# Side-chain swaps in a minibinder against Cas2

A tyrosine, offering both an aromatic face and a hydroxyl group, lies on a β-strand of the CRISPR-associated endoribonuclease Cas2, in the site addressed here by a 64-residue helical minibinder. All structures and binding outcomes that follow are computed predictions, and none has been measured.

Target sequence: MRYRGKRFNEYVVVYDISDNRERLKVDRILKNYGFRVQKSVFECKLNEFLKKKLIAELQALNVKTGFIKIYLLTDIVDAKTLGRPSPSIDDKDAFIV

Starting binder: QREFSPRTARRLAEFLTRDVARRAGVKEPNPKSPAYKRAARRAGRILGPDDPNARRAFEEILSQ

That tyrosine, the target's Tyr71, meets Leu12, Phe15 and Asp19 on the binder's first helix, while the second helix lies against the target's Asp16. Each step alters the incumbent, the best design so far, and is judged against it. Swaps always name binder residues; their contact partners belong to the target.

## F4D/R23I

The binder's loop residue Phe4 grazes Val12 and Val41, and Arg23, in the first helix, rests on Phe67. With both replaced, predicted binding is weaker. No reliable pose emerges, so the cost cannot be divided between a charge placed near valines and a shortened side chain near Phe67.

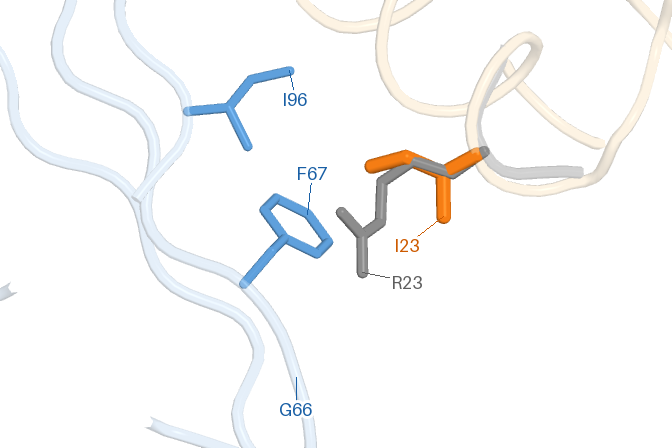
R23I, overlaid on the earlier pose, near Gly66, Phe67 and Ile96, with the old side chain gray, the new one orange and target residues blue. Here and below, any dashes link polar atoms that lie close in one sampled model; the text counts only contacts that most of the models share.

## F15I/G48L

Phe15 lies against the target's Tyr71, and Gly48, in a binder loop, brushes Gln38. This variant is predicted to bind more weakly. Its placement is uncertain; branched isoleucine may fit the tyrosine poorly, or the loop may need glycine's flexibility.

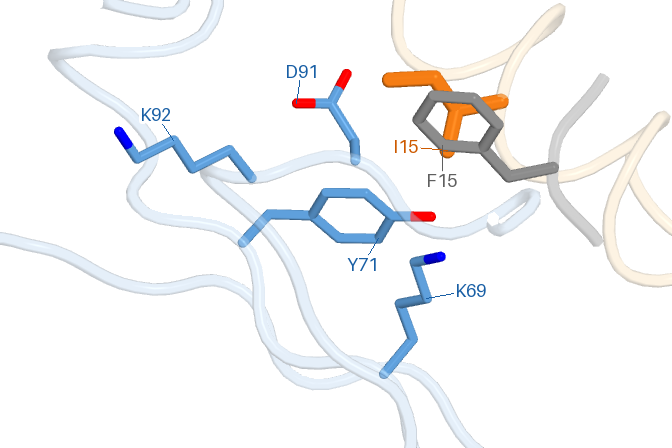
F15I with the target's Lys69, Tyr71, Asp91 and Lys92.

## T8I/A24D

Both swaps fall in the first helix, where Thr8 just reaches Leu73 and Ala24 has no lasting partner. Predicted binding is far stronger, and the variant becomes the incumbent. In a shifted pose, Ile8 nestles against Leu73, Asp75 and Ile76, and the binder's Val20 gains Phe67. Asp24 stays clear of the target. Better nonpolar packing at position 8 is the likely reason, although neither swap is tested alone.

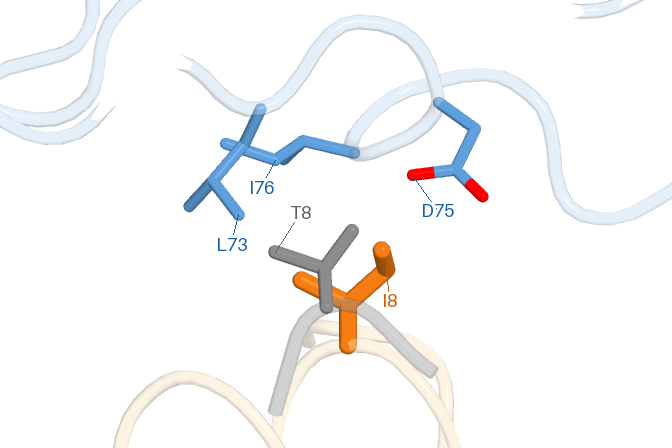
T8I with the target's Leu73, Asp75 and Ile76.

## L47S/D50R

Leu47, in the second helix, lightly touches Gln38 and Val41, while loop residue Asp50 leans on Gln38. The pair leaves predicted binding far weaker. The model cannot place this binder with confidence, and either lost hydrophobic bulk or the reversed charge could be responsible.

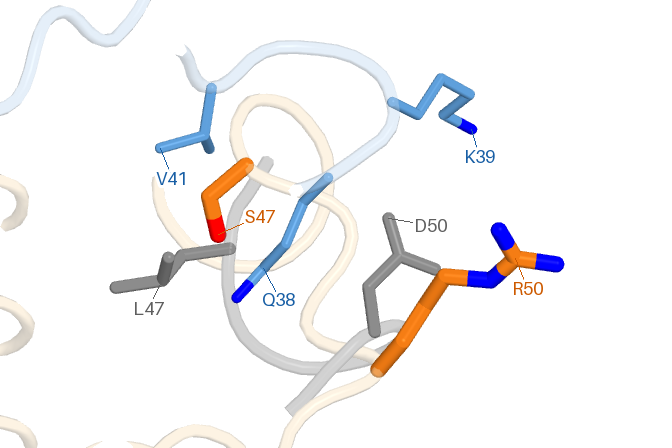
L47S/D50R, overlaid on the earlier pose, near the target's Gln38, Lys39 and Val41.

## R23S

This step changes only Arg23, the first-helix residue resting on Phe67. The result is predicted to bind more weakly. Ser23 keeps no steady contact, suggesting that arginine's long side chain supplies the reach needed to cover the ring.

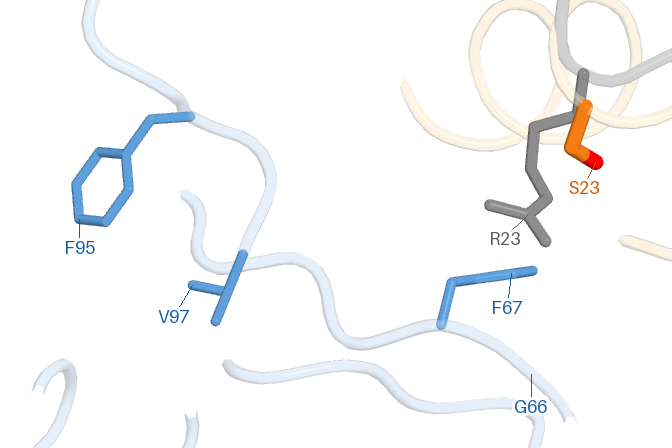
R23S with the target's Gly66, Phe67, Phe95 and Val97.

## Q1W

At the binder's N-terminus, Gln1 makes glancing contact with Val37. With tryptophan there, predicted binding is weaker. Trp1 actually packs more fully against Val37, so the contacts do not explain the loss.

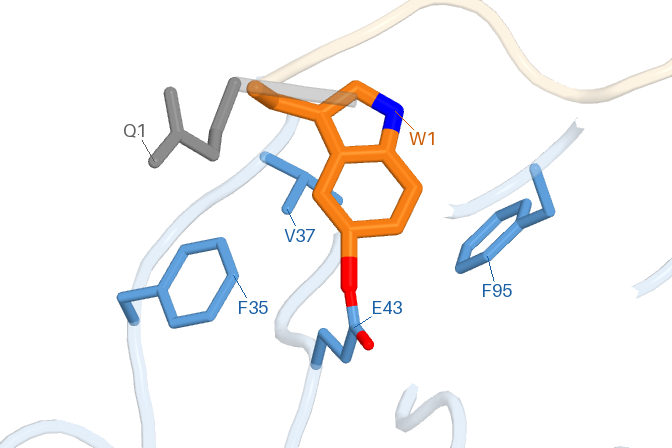
Q1W, with the old binder overlaid on the new pose, near the target's Phe35, Val37, Glu43 and Phe95.

## F15H

Histidine replaces the first helix's Phe15, which lies against Tyr71. The variant is predicted to bind more weakly. His15 retains the contact, but its smaller, more polar ring perhaps buries less surface without gaining a compensating partner.

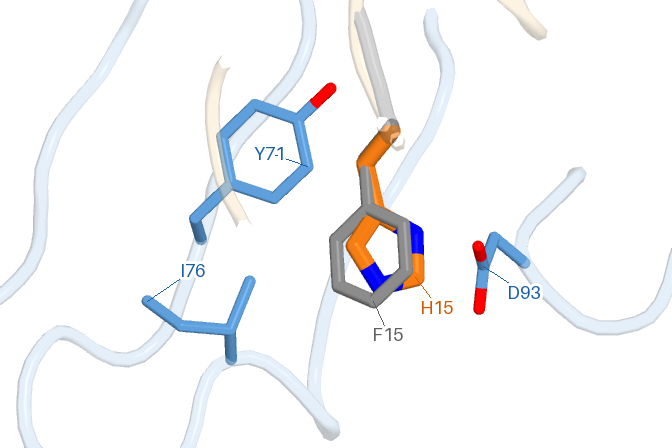
F15H, with the old binder overlaid on the new pose, near the target's Tyr71, Ile76 and Asp93.

## V20I/A54I

Val20, in the first helix, touches Phe67; Ala54, in the third, has no regular target contact. Together the swaps give stronger predicted binding, and both are carried forward. The pose shifts, with Ile20 still on Phe67 and Ile54 still off the interface. An extra carbon may cover the ring better, but an effect of Ile54 on the binder's own fold is also possible.

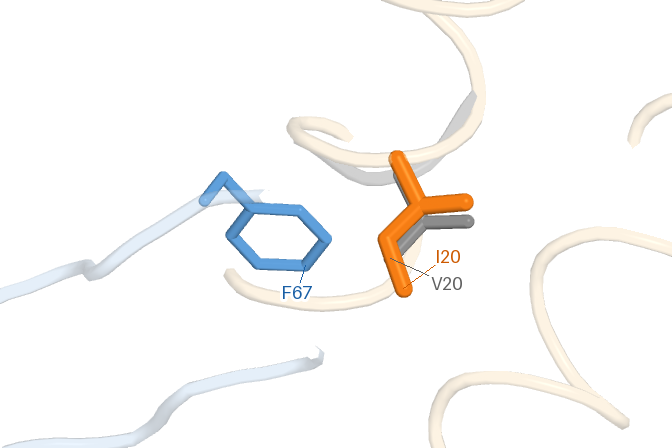
V20I, with the old binder overlaid on the new pose, beside the target's Phe67.

## R2P/L16Q

In the incumbent, loop residue Arg2 contacts Val37, Glu43 and Phe95 and forms a salt bridge with Glu43. Leu16, in the first helix, covers Val14 and Phe67. Predicted binding is far weaker after these swaps. No dependable pose results. Proline cannot make the salt bridge and glutamine brings a polar amide to a nonpolar patch, so either could contribute.

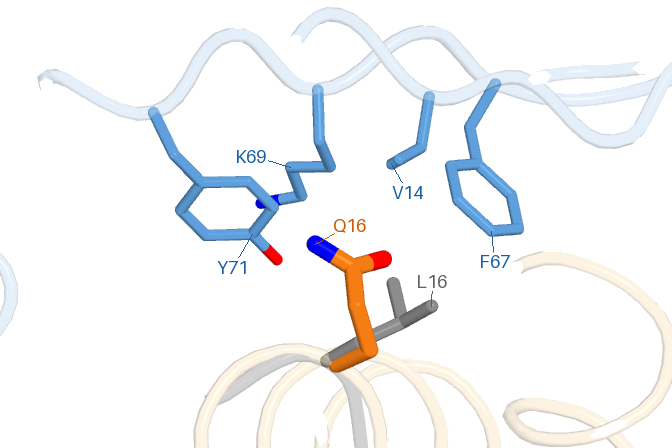
L16Q, overlaid on the earlier pose, near the target's Val14, Phe67, Lys69 and Tyr71.

## L47I/D50H

The second helix's Leu47 now skims Val14, Gln38 and Val41, and Asp50, in the following loop, skims Gln38. This design is predicted to bind far more weakly. As the pose moves, Ile47 loses Val14 while His50 presses closer to Gln38. Such modest changes hardly explain the drop, though isoleucine's branching may suit the helix less well.

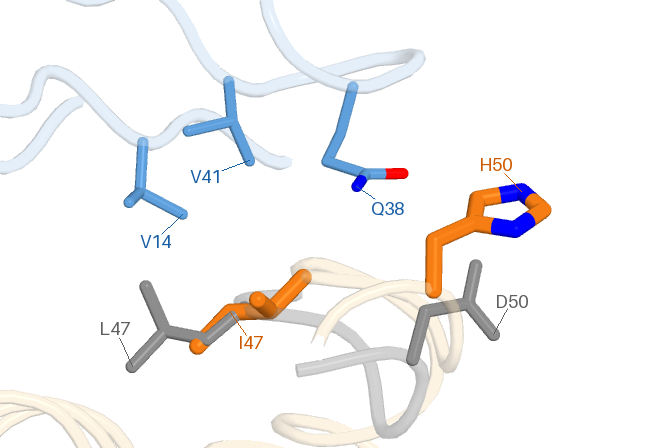
L47I/D50H with the target's Val14, Gln38 and Val41.

## I8Y

Ile8, in the first helix, sits against Leu73 and Asp90 in the incumbent's pose. Substituting tyrosine makes predicted binding weaker. Tyr8 reaches Val12, Leu73 and Ile76, but the binder shifts: its Leu47 settles onto Val14 and its Phe4 loses Val12. The larger ring may be displacing a useful neighbour.

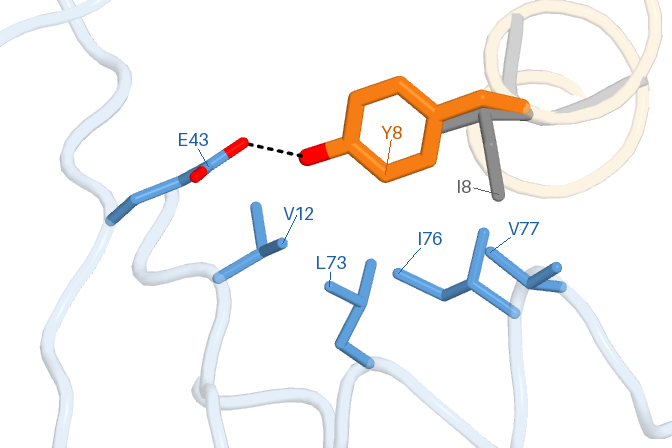
I8Y, with the old binder overlaid on the new pose, near the target's Val12, Glu43, Leu73, Ile76 and Val77.

## F15R

Phe15, the first-helix ring against Tyr71, becomes arginine. The variant is predicted to bind more tightly and takes over as incumbent. In an adjusted pose, Arg15 keeps the Tyr71 contact and adds a salt bridge to Asp91. Arginine apparently has the length to lie along the ring and deliver a positive charge to the acidic stretch beyond, which histidine and isoleucine lack.

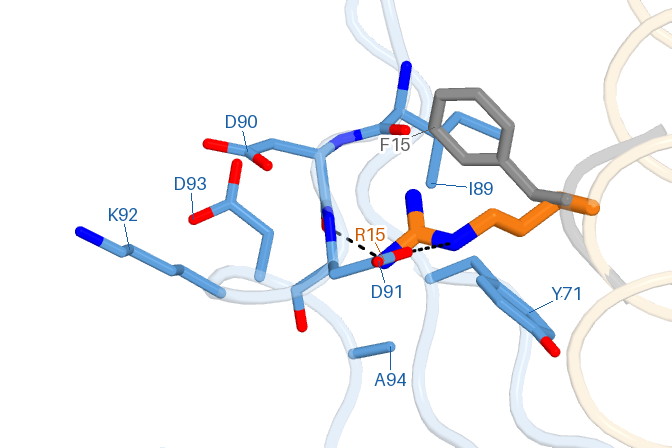
F15R with the target's Tyr71 and the stretch from Ile89 to Ala94.

## R7I/P29L

Neither Arg7, in the first helix, nor Pro29, in a loop, holds a steady contact with the target. Predicted binding is essentially unchanged, and the incumbent stays. Ile7 and Leu29 find no partners either, which probably explains the indifference.

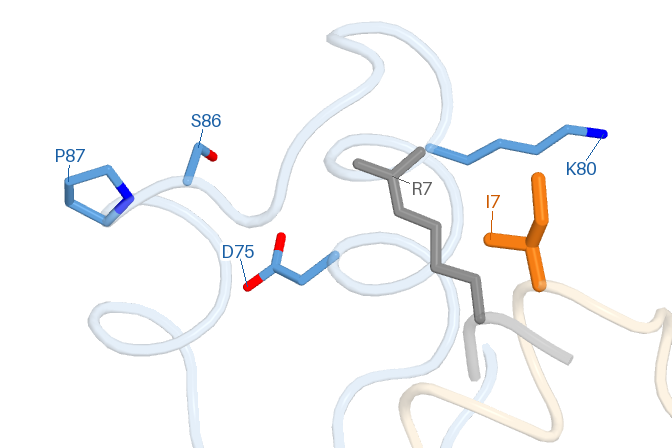
R7I with the target's Asp75, Lys80, Ser86 and Pro87.

## R42L

From the second helix, Arg42 forms a salt bridge with the target's Asp16. With leucine in its place, the binder is predicted to bind more weakly. Leu42 only brushes the aspartate, and the lost charge pairing is the likely cost.

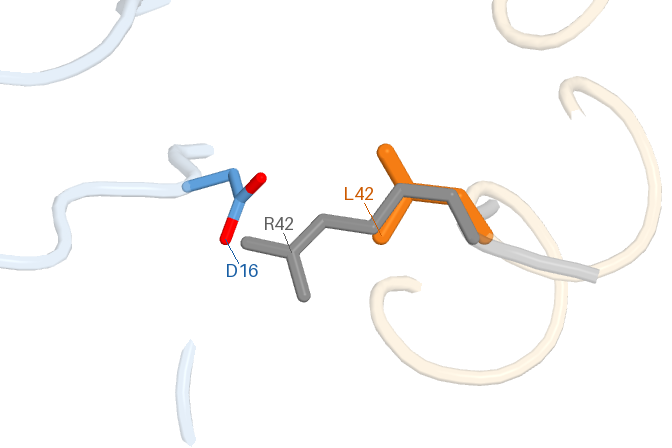
R42L beside the target's Asp16.

## R42I

The same Arg42, salt-bridged to Asp16, is exchanged for isoleucine. Weaker predicted binding follows. Ile42 has no stable contact, and although the pose shifts to bring the binder's Ile46 onto Phe67, that packing seems not to replace the ion pair.

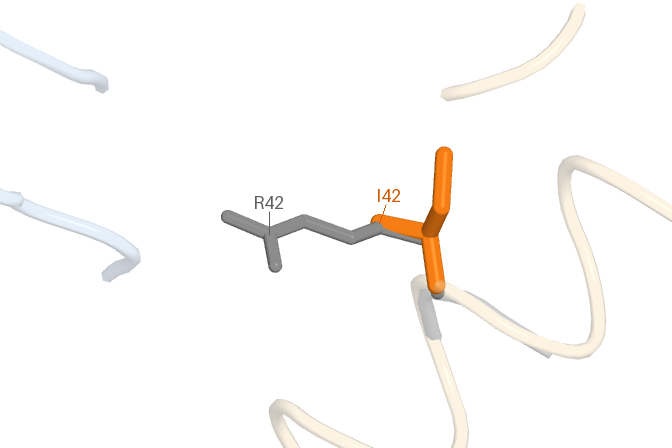
R42I, with the old binder overlaid on the new pose and no target residue near enough to draw.

## F4L/R42L

Loop residue Phe4 packs against Val12 and Leu73 in the incumbent, and Arg42 pairs with Asp16. Here predicted binding is far weaker. Leu4 loses its hold and Leu42 scarcely meets Asp16, while in the shifted pose the binder's Leu47 gains Val14 and its Asp51 hydrogen-bonds to Gln38. Since R42L alone costs less, the phenylalanine ring probably matters in its own right.

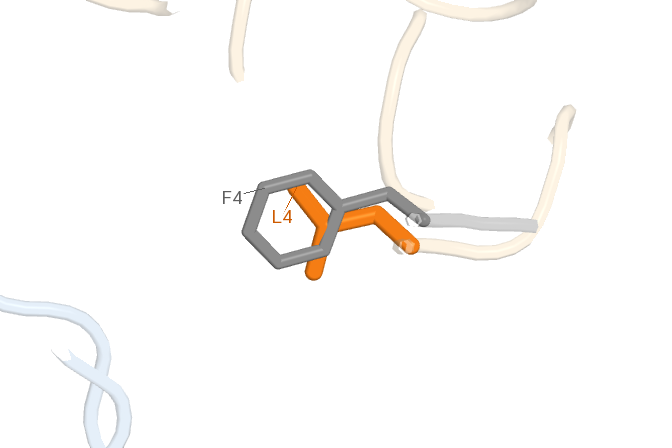
F4L, with the old binder overlaid on the new pose and no target residue near enough to draw.

## R22W/R42E

Arg22, in the first helix, has no consistent partner, whereas Arg42 has its salt bridge to Asp16. The double swap is predicted to bind more weakly. Trp22 remains unengaged, and Glu42 puts a negative charge near the aspartate. The binder's Ile46 gains Phe67 and its Leu47 gains Val14, but its Arg23 loses Phe67. Losing the ion pair fits the other swaps at position 42, though Trp22 may share the blame.

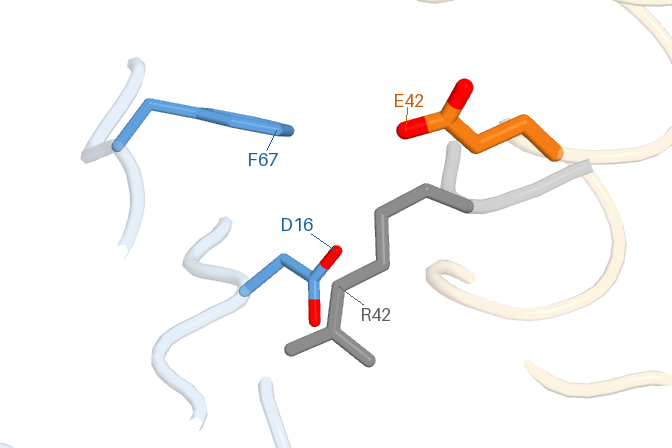
R42E with the target's Asp16 and Phe67.

## The resulting design and its site

The best design overall carries T8I/F15R/V20I/A24D/A54I. It is predicted to bind far more tightly than the starting binder, and its interface is modelled with confidence.

Final binder: QREFSPRIARRLAERLTRDIARRDGVKEPNPKSPAYKRAARRAGRILGPDDPNIRRAFEEILSQ

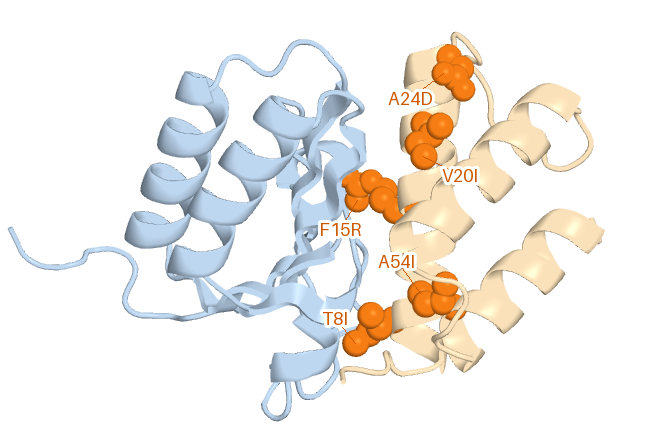
The final complex, with the target pale blue, the binder pale orange and side chains that differ from the start as orange spheres.

The predictions favor nonpolar side chains along the binder's first helix: Ile8 against Leu73 and Ile76, Leu12 on Val12 and Tyr71, Leu16 on Val14 and Tyr71, and Ile20 on Phe67. The aromatic Phe4 extends this surface over Val12 and Leu73.

Around it, they favor arginines that complement the target's acids: Arg15 for Asp91, Arg42 for Asp16 and, less directly tested, Arg2 for Glu43. Arg23 covers Phe67 and hydrogen-bonds to the backbone of Gly66. The binder's Asp19, which pairs with Lys69 and hydrogen-bonds to Tyr71, and its Ile46, against Asp16, complete the interface but are never varied.

The predictions disfavor nonpolar or acidic residues at binder position 42, a short side chain at 23, histidine at 15, tryptophan at 1 and tyrosine at 8. Changing Leu47 and Asp50 together also appears costly. On this surface, matching size and charge seems to count for more than adding bulk.